Reading a nanobody interface on a DUF2116 Zn-ribbon protein

The surface this nanobody covers is a patch of strands and loops toward the C-terminal end of its target, a DUF2116 family Zn-ribbon domain-containing protein from Sphingobacterium. Aromatic rings and lysines are plentiful there. All the structures and binding effects below come from computation, and none has been measured.

The target sequence, possibly one domain of the protein, is: MKIAERVCIECNSTLKGRSDKRFCDDGCRNNYNNRLNSNQTSYVRTVNAVLRKNRKILMESLTEGHKVKVDKTILIEAGFQFDFFTHQYKTTAGKVYIFVYEYGYLPLKDDQFLLVKKFE

The starting nanobody is: QVQLQESGGGLVQAGGSLRLSCAASGHTRGIAAVGWFRQAPGKEREFVGAIGWRGGSTSYADSVKDRFTISRDNAKNTVYLEMNNLKPEDTAVYYCAAAPFITGLGPDPDDDNYWGQGTQVTVSS

Predicted complex (target, then binder):
């Protein structure tokens, strides 16, 4: 039975030691993981950061409940970026909920928003 | 579609307890959350509380927090409203409502919901 040559996933050097070893050292493991994470483009990272900030603003403005009415200036002053969201839901009556992951908002009259959180 | 049926309403003395049931049938996999609303004569429907259909998260109105508990029996597709330390101001018709799964939200009177027919709760002093 031929024993297969085992190599480091990052640098392709021959591995020594345990048969379950995947990297020759922590440096190679860290480099491999950093390259996986950097496969995103700079623009993708920028958009993801905006979405995460928007989600956090909604979460903190809502606090512990699943629904709260707030003035629009609360989101504006926190730096909320209204062009960046994950999805929308339009009711039969034509109301449009705008979601950033599990948090969202519904525009109301008089410059107010209904902030919402999905259940589960 | 989803059908909801409330039960367990009735007359109770102040300080007493009552448990309402909301049995769901039909396409129950299409439910995100179930909530309770109540309507006293001459008033608009008011939110009481809600529970996620698959998870355990709950939300309650401040006026009933600490006195009312919402629970769910998955095997029976039933949501309960356990009302304790009842007060005359709790007198109302109680409705259950189900919000569609696609929204992930709790029910809201101004949204797309399924509604039950209501059950009367009367609290005497």
């Amino acid at each position: 039975m031929k024993i297969a040559e085992r190599v480091c996933i990052e640098c392709n050097s021959t591995l020594k030691g345990r048969s379950d070893k995947r990297f020759c050292d922590d440096g190679c493991r860290n480099n491999y993981n950093n390259r996986l994470n950097s496969n995103q483009t700079s623009y993708v990272r920028t958009v993801n950061a905006v979405l995460r900030k928007n989600r956090k603003i909604l979460m903190e403005s809502l606090t512990e409940g699943h629904k709260v009415k707030v003035d629009k200036t609360i989101l504006i002053e926190a730096g909320f970026q209204f062009d960046f969201f994950t999805h929308q839901y339009k009711t039969t009556a034509g109301k449009v909920y705008i979601f950033v992951y599990e948090y969202g908002y519904l525009p109301l009259k008089d410059d107010q928003f209904l902030l919402v959180k999905k259940f589960e | 579609q989803v059908q909801l049926q409330e039960s367990g309403g009735g007359l109770v003395q102040a300080g007493g307890s009552l448990r309402l049931s909301c049995a769901a049938s039909g396409h129950t996999r299409g439910i995100a959350a179930v909530g309770w609303f109540r309507q006293a004569p001459g008033k608009e429907r008011e939110f009481v509380g809600a529970i996620g259909w698959r998870g355990g998260s709950t939300s309650y109105a401040d006026s009933v927090k600490d006195r009312f508990t919402i629970s769910r029996d998955n095997a029976k597709n039933t949501v309960y409203l356990e009302m304790n330390n009842l007060k005359p101001e709790d007198t109302a018709v109680y409705y259950c409502a189900a919000a569609p799964f696609i929204t992930g939200l709790g029910p809201d009177p101004d949204d797309d919901n399924y509604w039950g027919q209501g059950t009367q709760v009367t609290v005497s002093s």

Residues are numbered sequentially along each chain, with no antibody numbering scheme. At the start, the nanobody's CDR1 and CDR2 loops meet the target's tail around F119, while CDR3 lies across the strands bearing Y89, K95 and Y97. Every mutation is in the nanobody, and each mutant is built on and compared with the baseline, the best design so far.

D111 in CDR3 forms a salt bridge with the target's K95, and both hydrogen-bonds to and rests against its Y97. Is the D111Y mutant predicted to be the better binder? No, it is predicted to be far worse, with no reliable docked position. Tyrosine removes the charge that complements K95, and its ring may be too large for the space.

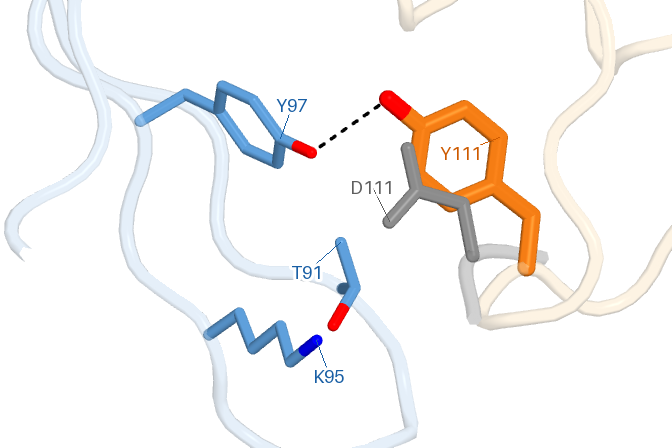
D111Y beside the target's T91, K95 and Y97, with the old side chain gray, the new one orange and target residues blue. These views use one predicted model apiece and draw its polar contacts as dashes; the text goes by what most predictions agree on, which may be fewer bonds.

G52 in CDR2 only grazes the target's F119. After G52N, how well does the nanobody bind? Probably much less well than before, and the modelled complex is too uncertain to read. A glycine with little contact can still matter, perhaps by leaving room or by allowing an unusual backbone shape.

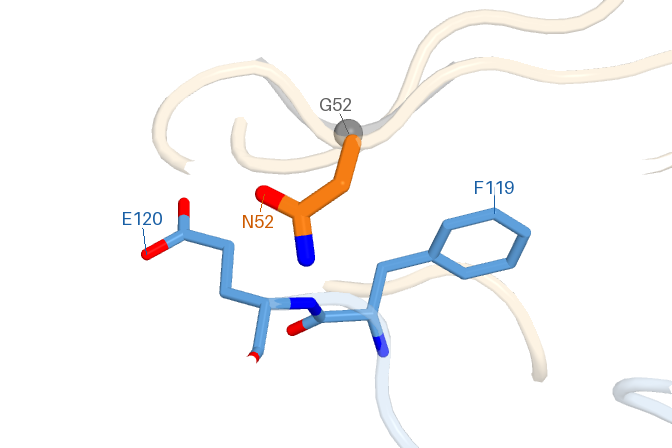
G52N laid onto the baseline's pose, near the target's F119 and E120.

I102 in CDR3 leans on the target's Y89. What would you expect I102E to do to binding? Probably strengthen it, so this mutant becomes the baseline. The glutamate still lies against Y89, while over in CDR2, G55 and G56 gain backbone hydrogen bonds with the backbone of the target's E120. An acid may suit this lysine-rich surface, though the local contacts do not explain the gain.

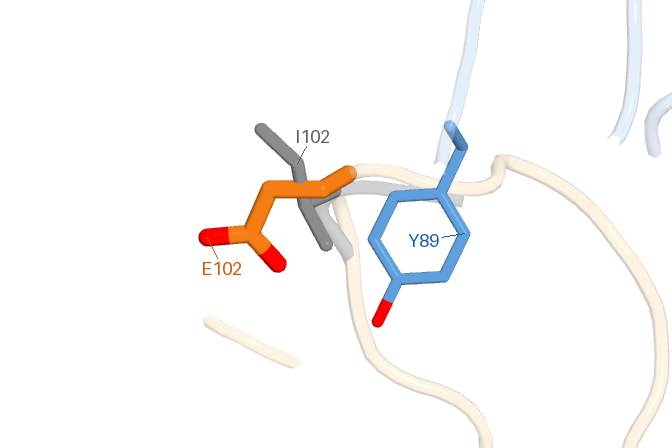
I102E next to the target's Y89.

Back in CDR2, G52 still sits at the edge of the target's F119. Is G52P predicted to bind better? No, far worse, and no convincing complex emerges. Proline adds bulk and locks the backbone, either of which could disturb a loop built around glycine.

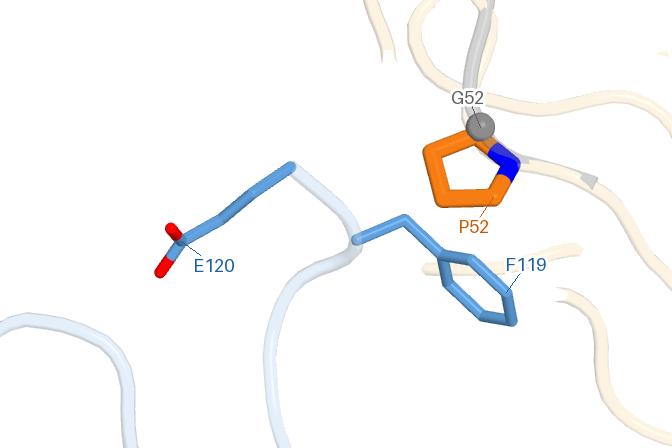
G52P laid onto the baseline's pose, with the target's F119 and E120.

In CDR3, D108 makes a salt bridge with the target's K67, while D112 hydrogen-bonds to its Y89 and T92 and nestles against T91 and T92. How does the nanobody fare after D108S+D112Y? It probably binds much less well, with no dependable pose. Losing both acids and adding a ring is a plausible cause, but this mutant cannot divide the blame.

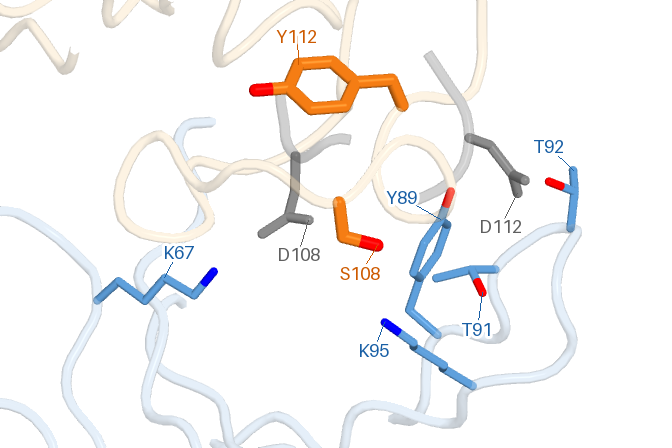
D108S+D112Y among the target's K67, Y89, T91, T92 and K95.

What should G52S, which puts a small polar side chain where glycine skims the target's F119, do to binding? Probably weaken it. The serine presses on F119, but the nanobody's G55 loses its backbone hydrogen bond with the target's E120. The added contact seems to come at the cost of the loop's alignment.

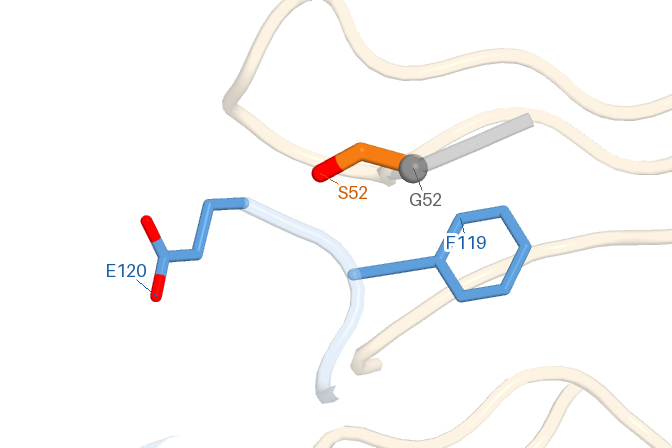
G52S beside the target's F119 and E120.

E102 and T103 in CDR3 both rest on the target's Y89. Is E102L+T103Q predicted to be the better binder? No, it is predicted to be far worse and finds no settled position. Leucine gives up the recently added charge, and glutamine is longer and more flexible than threonine. Either change could be responsible.

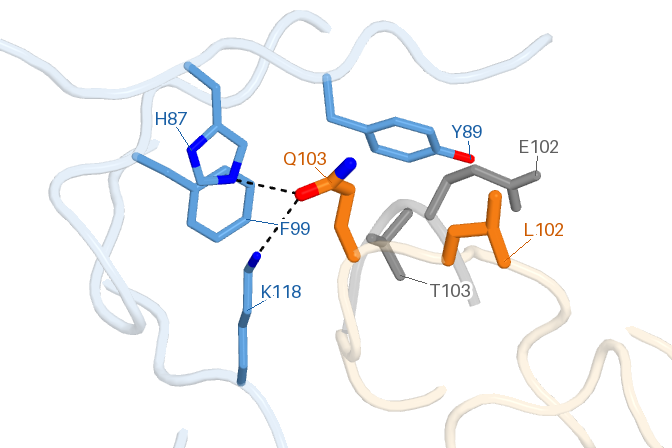
E102L+T103Q with the target's H87, Y89, F99 and K118.

G55 in CDR2 pairs its backbone with that of the target's E120, and the backbone of D110 in CDR3 hydrogen-bonds to the target's K95. After G55L+D110N, how well does the nanobody bind? Probably less well than before. Both bonds survive and the leucine adds contact with E120, so the contacts leave the decline unexplained. Lost flexibility or lost negative charge might account for it.

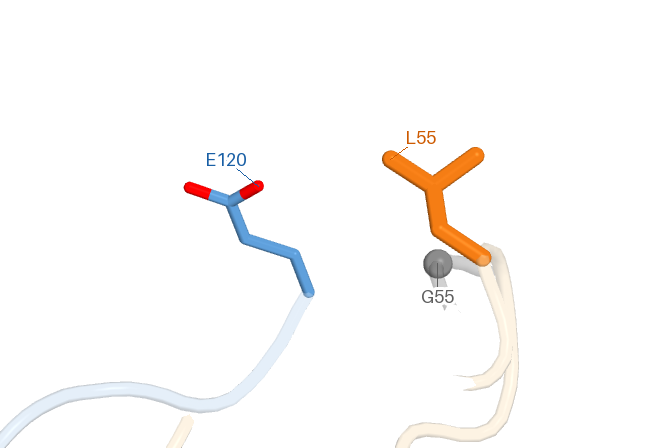
G55L, from the G55L+D110N mutant, next to the target's E120.

In CDR2, A50 sits against the target's F119 and I51 just brushes it. What would you expect from A50S+I51L? Probably weaker binding. Neither new residue keeps a stable contact with the target, and the nanobody's G55, G56 and S57 all lose their hydrogen bonds to the backbone of E120. Together, these modest changes appear to shift CDR2 away from the target's tail.

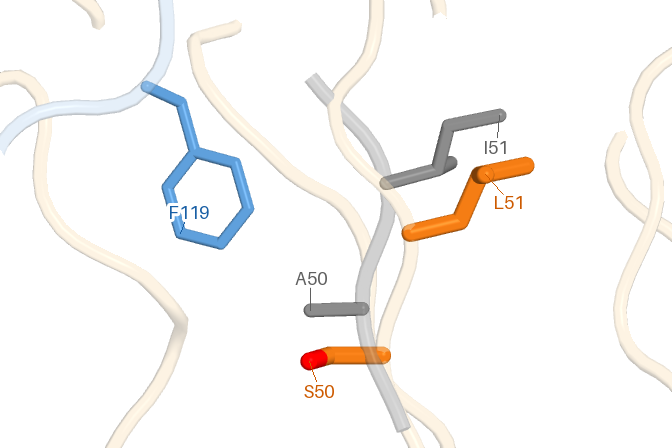
A50S+I51L near the target's F119.

D111G removes the CDR3 side chain that engages the target's K95 and Y97. Is this mutant predicted to bind better? No, it is predicted to be worse. The glycine makes no lasting contact, and neighboring D110 loses its backbone bond to K95. The nanobody's D108 picks up a salt bridge with K95, which may soften the loss but apparently cannot replace D111.

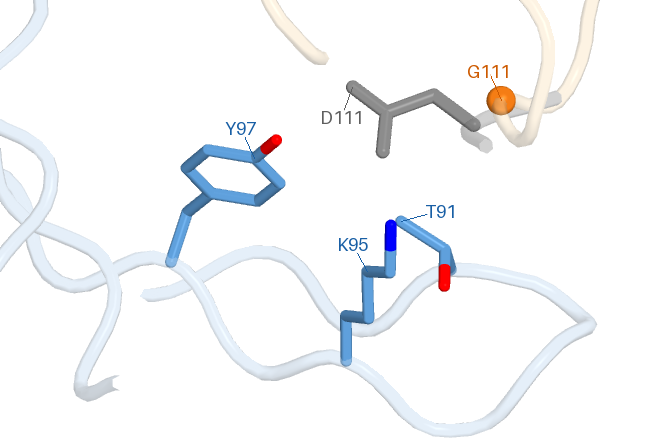
D111G with the target's T91, K95 and Y97.

S57 in CDR2 hydrogen-bonds to the backbone of the target's E120, and T103 in CDR3 touches its Y89. After S57D+T103I, how well does the nanobody bind? Probably much better than before, and this becomes the baseline. D57 keeps the bond to E120, adds a backbone-to-backbone one, hydrogen-bonds to the target's H66 and fits against H66, F119 and E120. I103 reaches Y97 as well as Y89. Aspartate is a good partner for histidine, and isoleucine suits aromatic rings, so both may help.

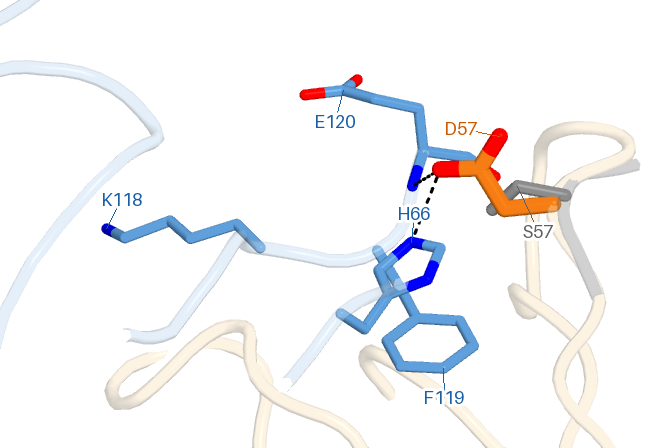
S57D, from the S57D+T103I mutant, with the target's H66, K118, F119 and E120.

D112 in CDR3 is tucked against the target's T91 and T92, with hydrogen bonds to Y89 and T92. What is D112S likely to do to binding? Probably weaken it greatly. Serine retains only a hydrogen bond to T92. Elsewhere, D111 loses its bond to the target's Y97, and D57 loses its bond to H66 and its contact with F119. The aspartate seems to steady the interface well beyond its own neighbors.

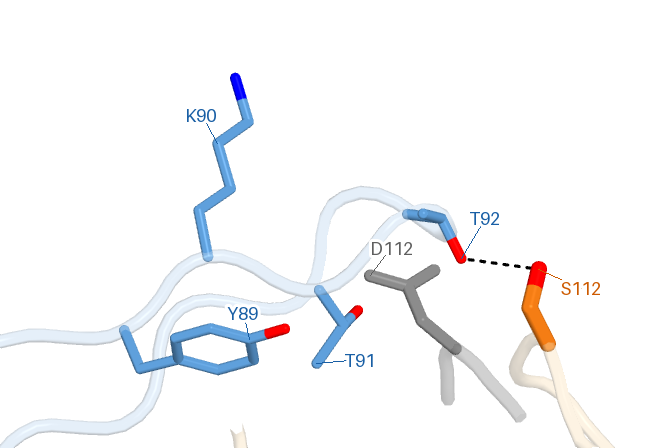
D112S beside the target's Y89, K90, T91 and T92.

D57S restores the original serine where aspartate meets the target's H66, F119 and E120, leaving I103 in place. Is it predicted to be the better binder? No, it is predicted to be worse. Serine keeps just its bond to the backbone of E120. This isolates D57 as a contributor to the earlier predicted gain, although I103 may contribute too.

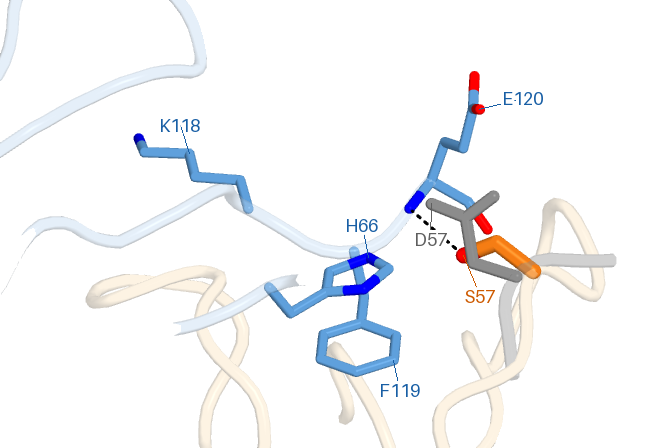
D57S with the target's H66, K118, F119 and E120.

I51 in CDR2 has only glancing contact with the target's F119, whereas D112 in CDR3 bonds to its Y89 and T92. How well does the nanobody bind after I51L+D112F? Probably far less well, and no trustworthy pose is found. Phenylalanine cannot make the aspartate's side-chain hydrogen bonds, which fits the D112S result, but I51L could add to the damage.

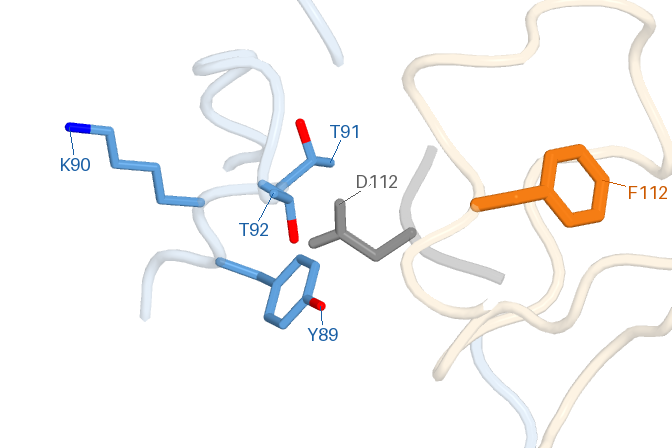
D112F, from the I51L+D112F mutant, with the target's Y89, K90, T91 and T92.

G104 in CDR3 makes a backbone hydrogen bond with the backbone of the target's F119. What would you expect G104N to do? Probably weaken binding sharply, with no credible docked arrangement. Asparagine could in principle make the same bond, so the likely trouble is crowding or a change in loop shape.

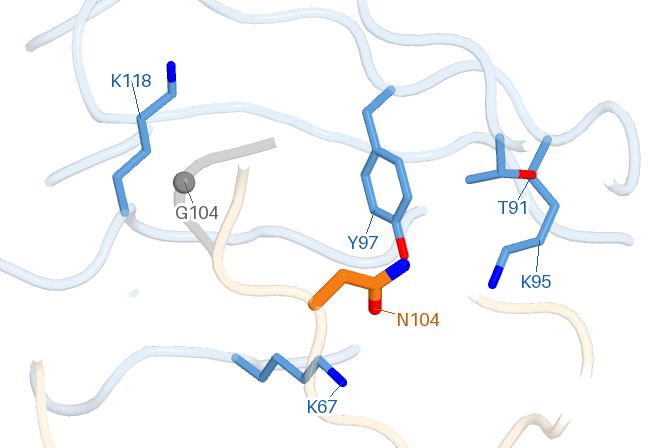
G104N laid onto the baseline's pose, with the target's K67, T91, K95, Y97 and K118.

In the current baseline, G52 lightly touches both F119 and E120 on the target. Is G52S predicted to bind better in this setting? No, far worse. Serine again presses on F119, and G55 again loses its bond to E120. In CDR3, D111 and D112 stop resting against the target's Y97 and T91 respectively, although D108 gains a salt bridge with K95. Even a small side chain here seems to shift the whole fit.

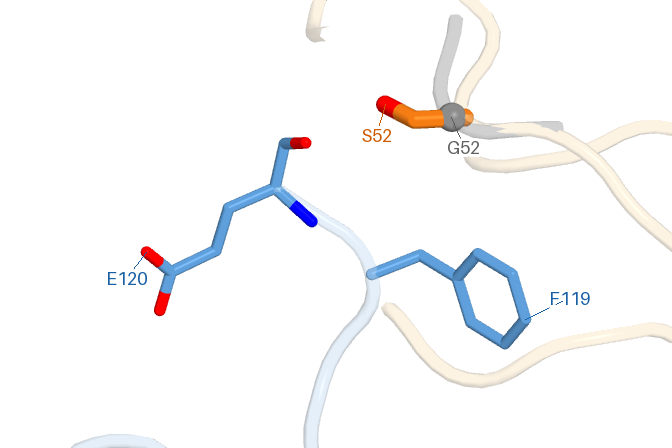
G52S in the current baseline, beside the target's F119 and E120.

A50 lies against the target's F119, with G52 on the fringe of F119 and E120. After A50P+G52S, how well does the nanobody bind? Probably much less well, and its placement becomes uncertain. Proline may distort the strand leading into the CDR2 loop, but G52S alone already brings a large predicted loss.

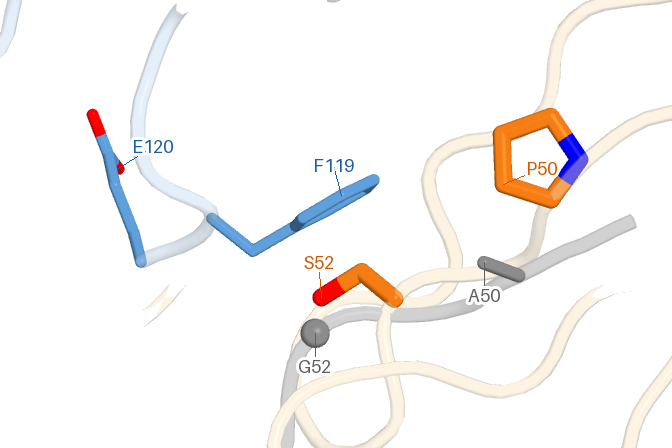
A50P+G52S near the target's F119 and E120.

G52 borders the target's F119 and E120, while D111 holds its K95 and Y97. What should G52A+D111S do to binding? Probably weaken it greatly, leaving no well-defined complex. Other substitutions at each position are predicted to hurt on their own, so both the added methyl group and the missing charge are suspects.

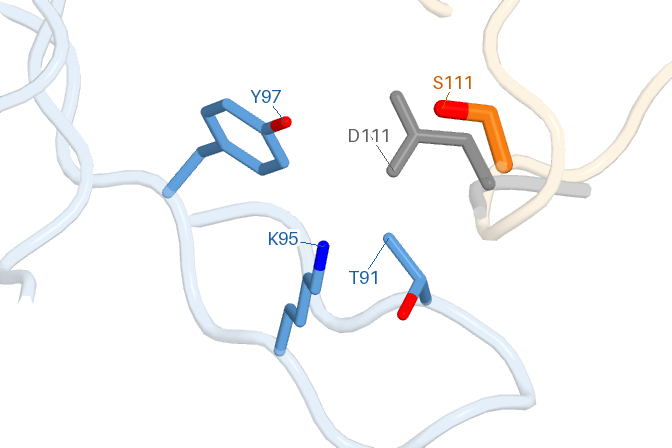
D111S, from the G52A+D111S mutant, with the target's T91, K95 and Y97.

The best design overall carries S57D+I102E+T103I. It is predicted to bind far better than the starting nanobody, and its interface is modelled with confidence.

Its sequence is: QVQLQESGGGLVQAGGSLRLSCAASGHTRGIAAVGWFRQAPGKEREFVGAIGWRGGDTSYADSVKDRFTISRDNAKNTVYLEMNNLKPEDTAVYYCAAAPFEIGLGPDPDDDNYWGQGTQVTVSS

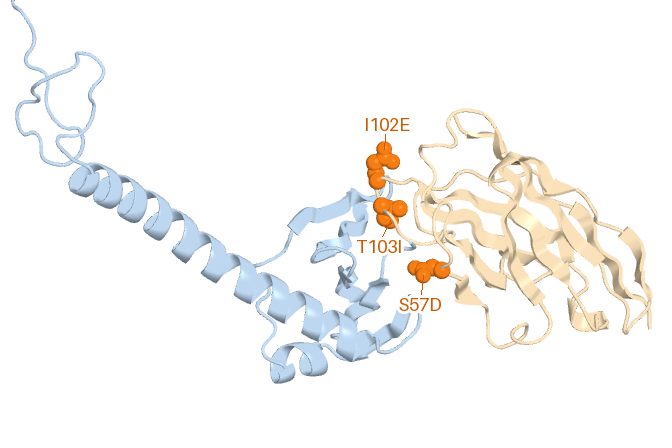
The final complex, with the target pale blue, the nanobody pale orange and the side chains that differ from the start as orange spheres.

So what does this target want from a binder? Along its strands and nearby loops, the predictions favor well-placed acids in CDR3: D111 for the target's K95 and Y97, and D112 for its Y89 and T92. D108 pairs with the target's K67, though it is never changed alone. Glutamate is preferred to isoleucine at 102, beside Y89. Nonpolar side chains complete the patch, with I103 against the target's Y89 and Y97, and the unvaried L105 against Y97, F99, V116 and K118.

At the target's tail, the predictions favor a close backbone fit. The nanobody's G104 bonds to F119, its G55, G56 and D57 pair with E120, and its aspartate at 57 also reaches H66. Small side chains at the nanobody's A33, A50 and S59 cradle the F119 ring.

The predictions argue against adding side chains at the nanobody's G52 or G104, trading D111 or D112 for neutral residues whether small or aromatic, and disturbing A50 and I51 together. On this surface, an extra contact is expected to be a poor bargain if it pulls the backbone hydrogen bonds apart.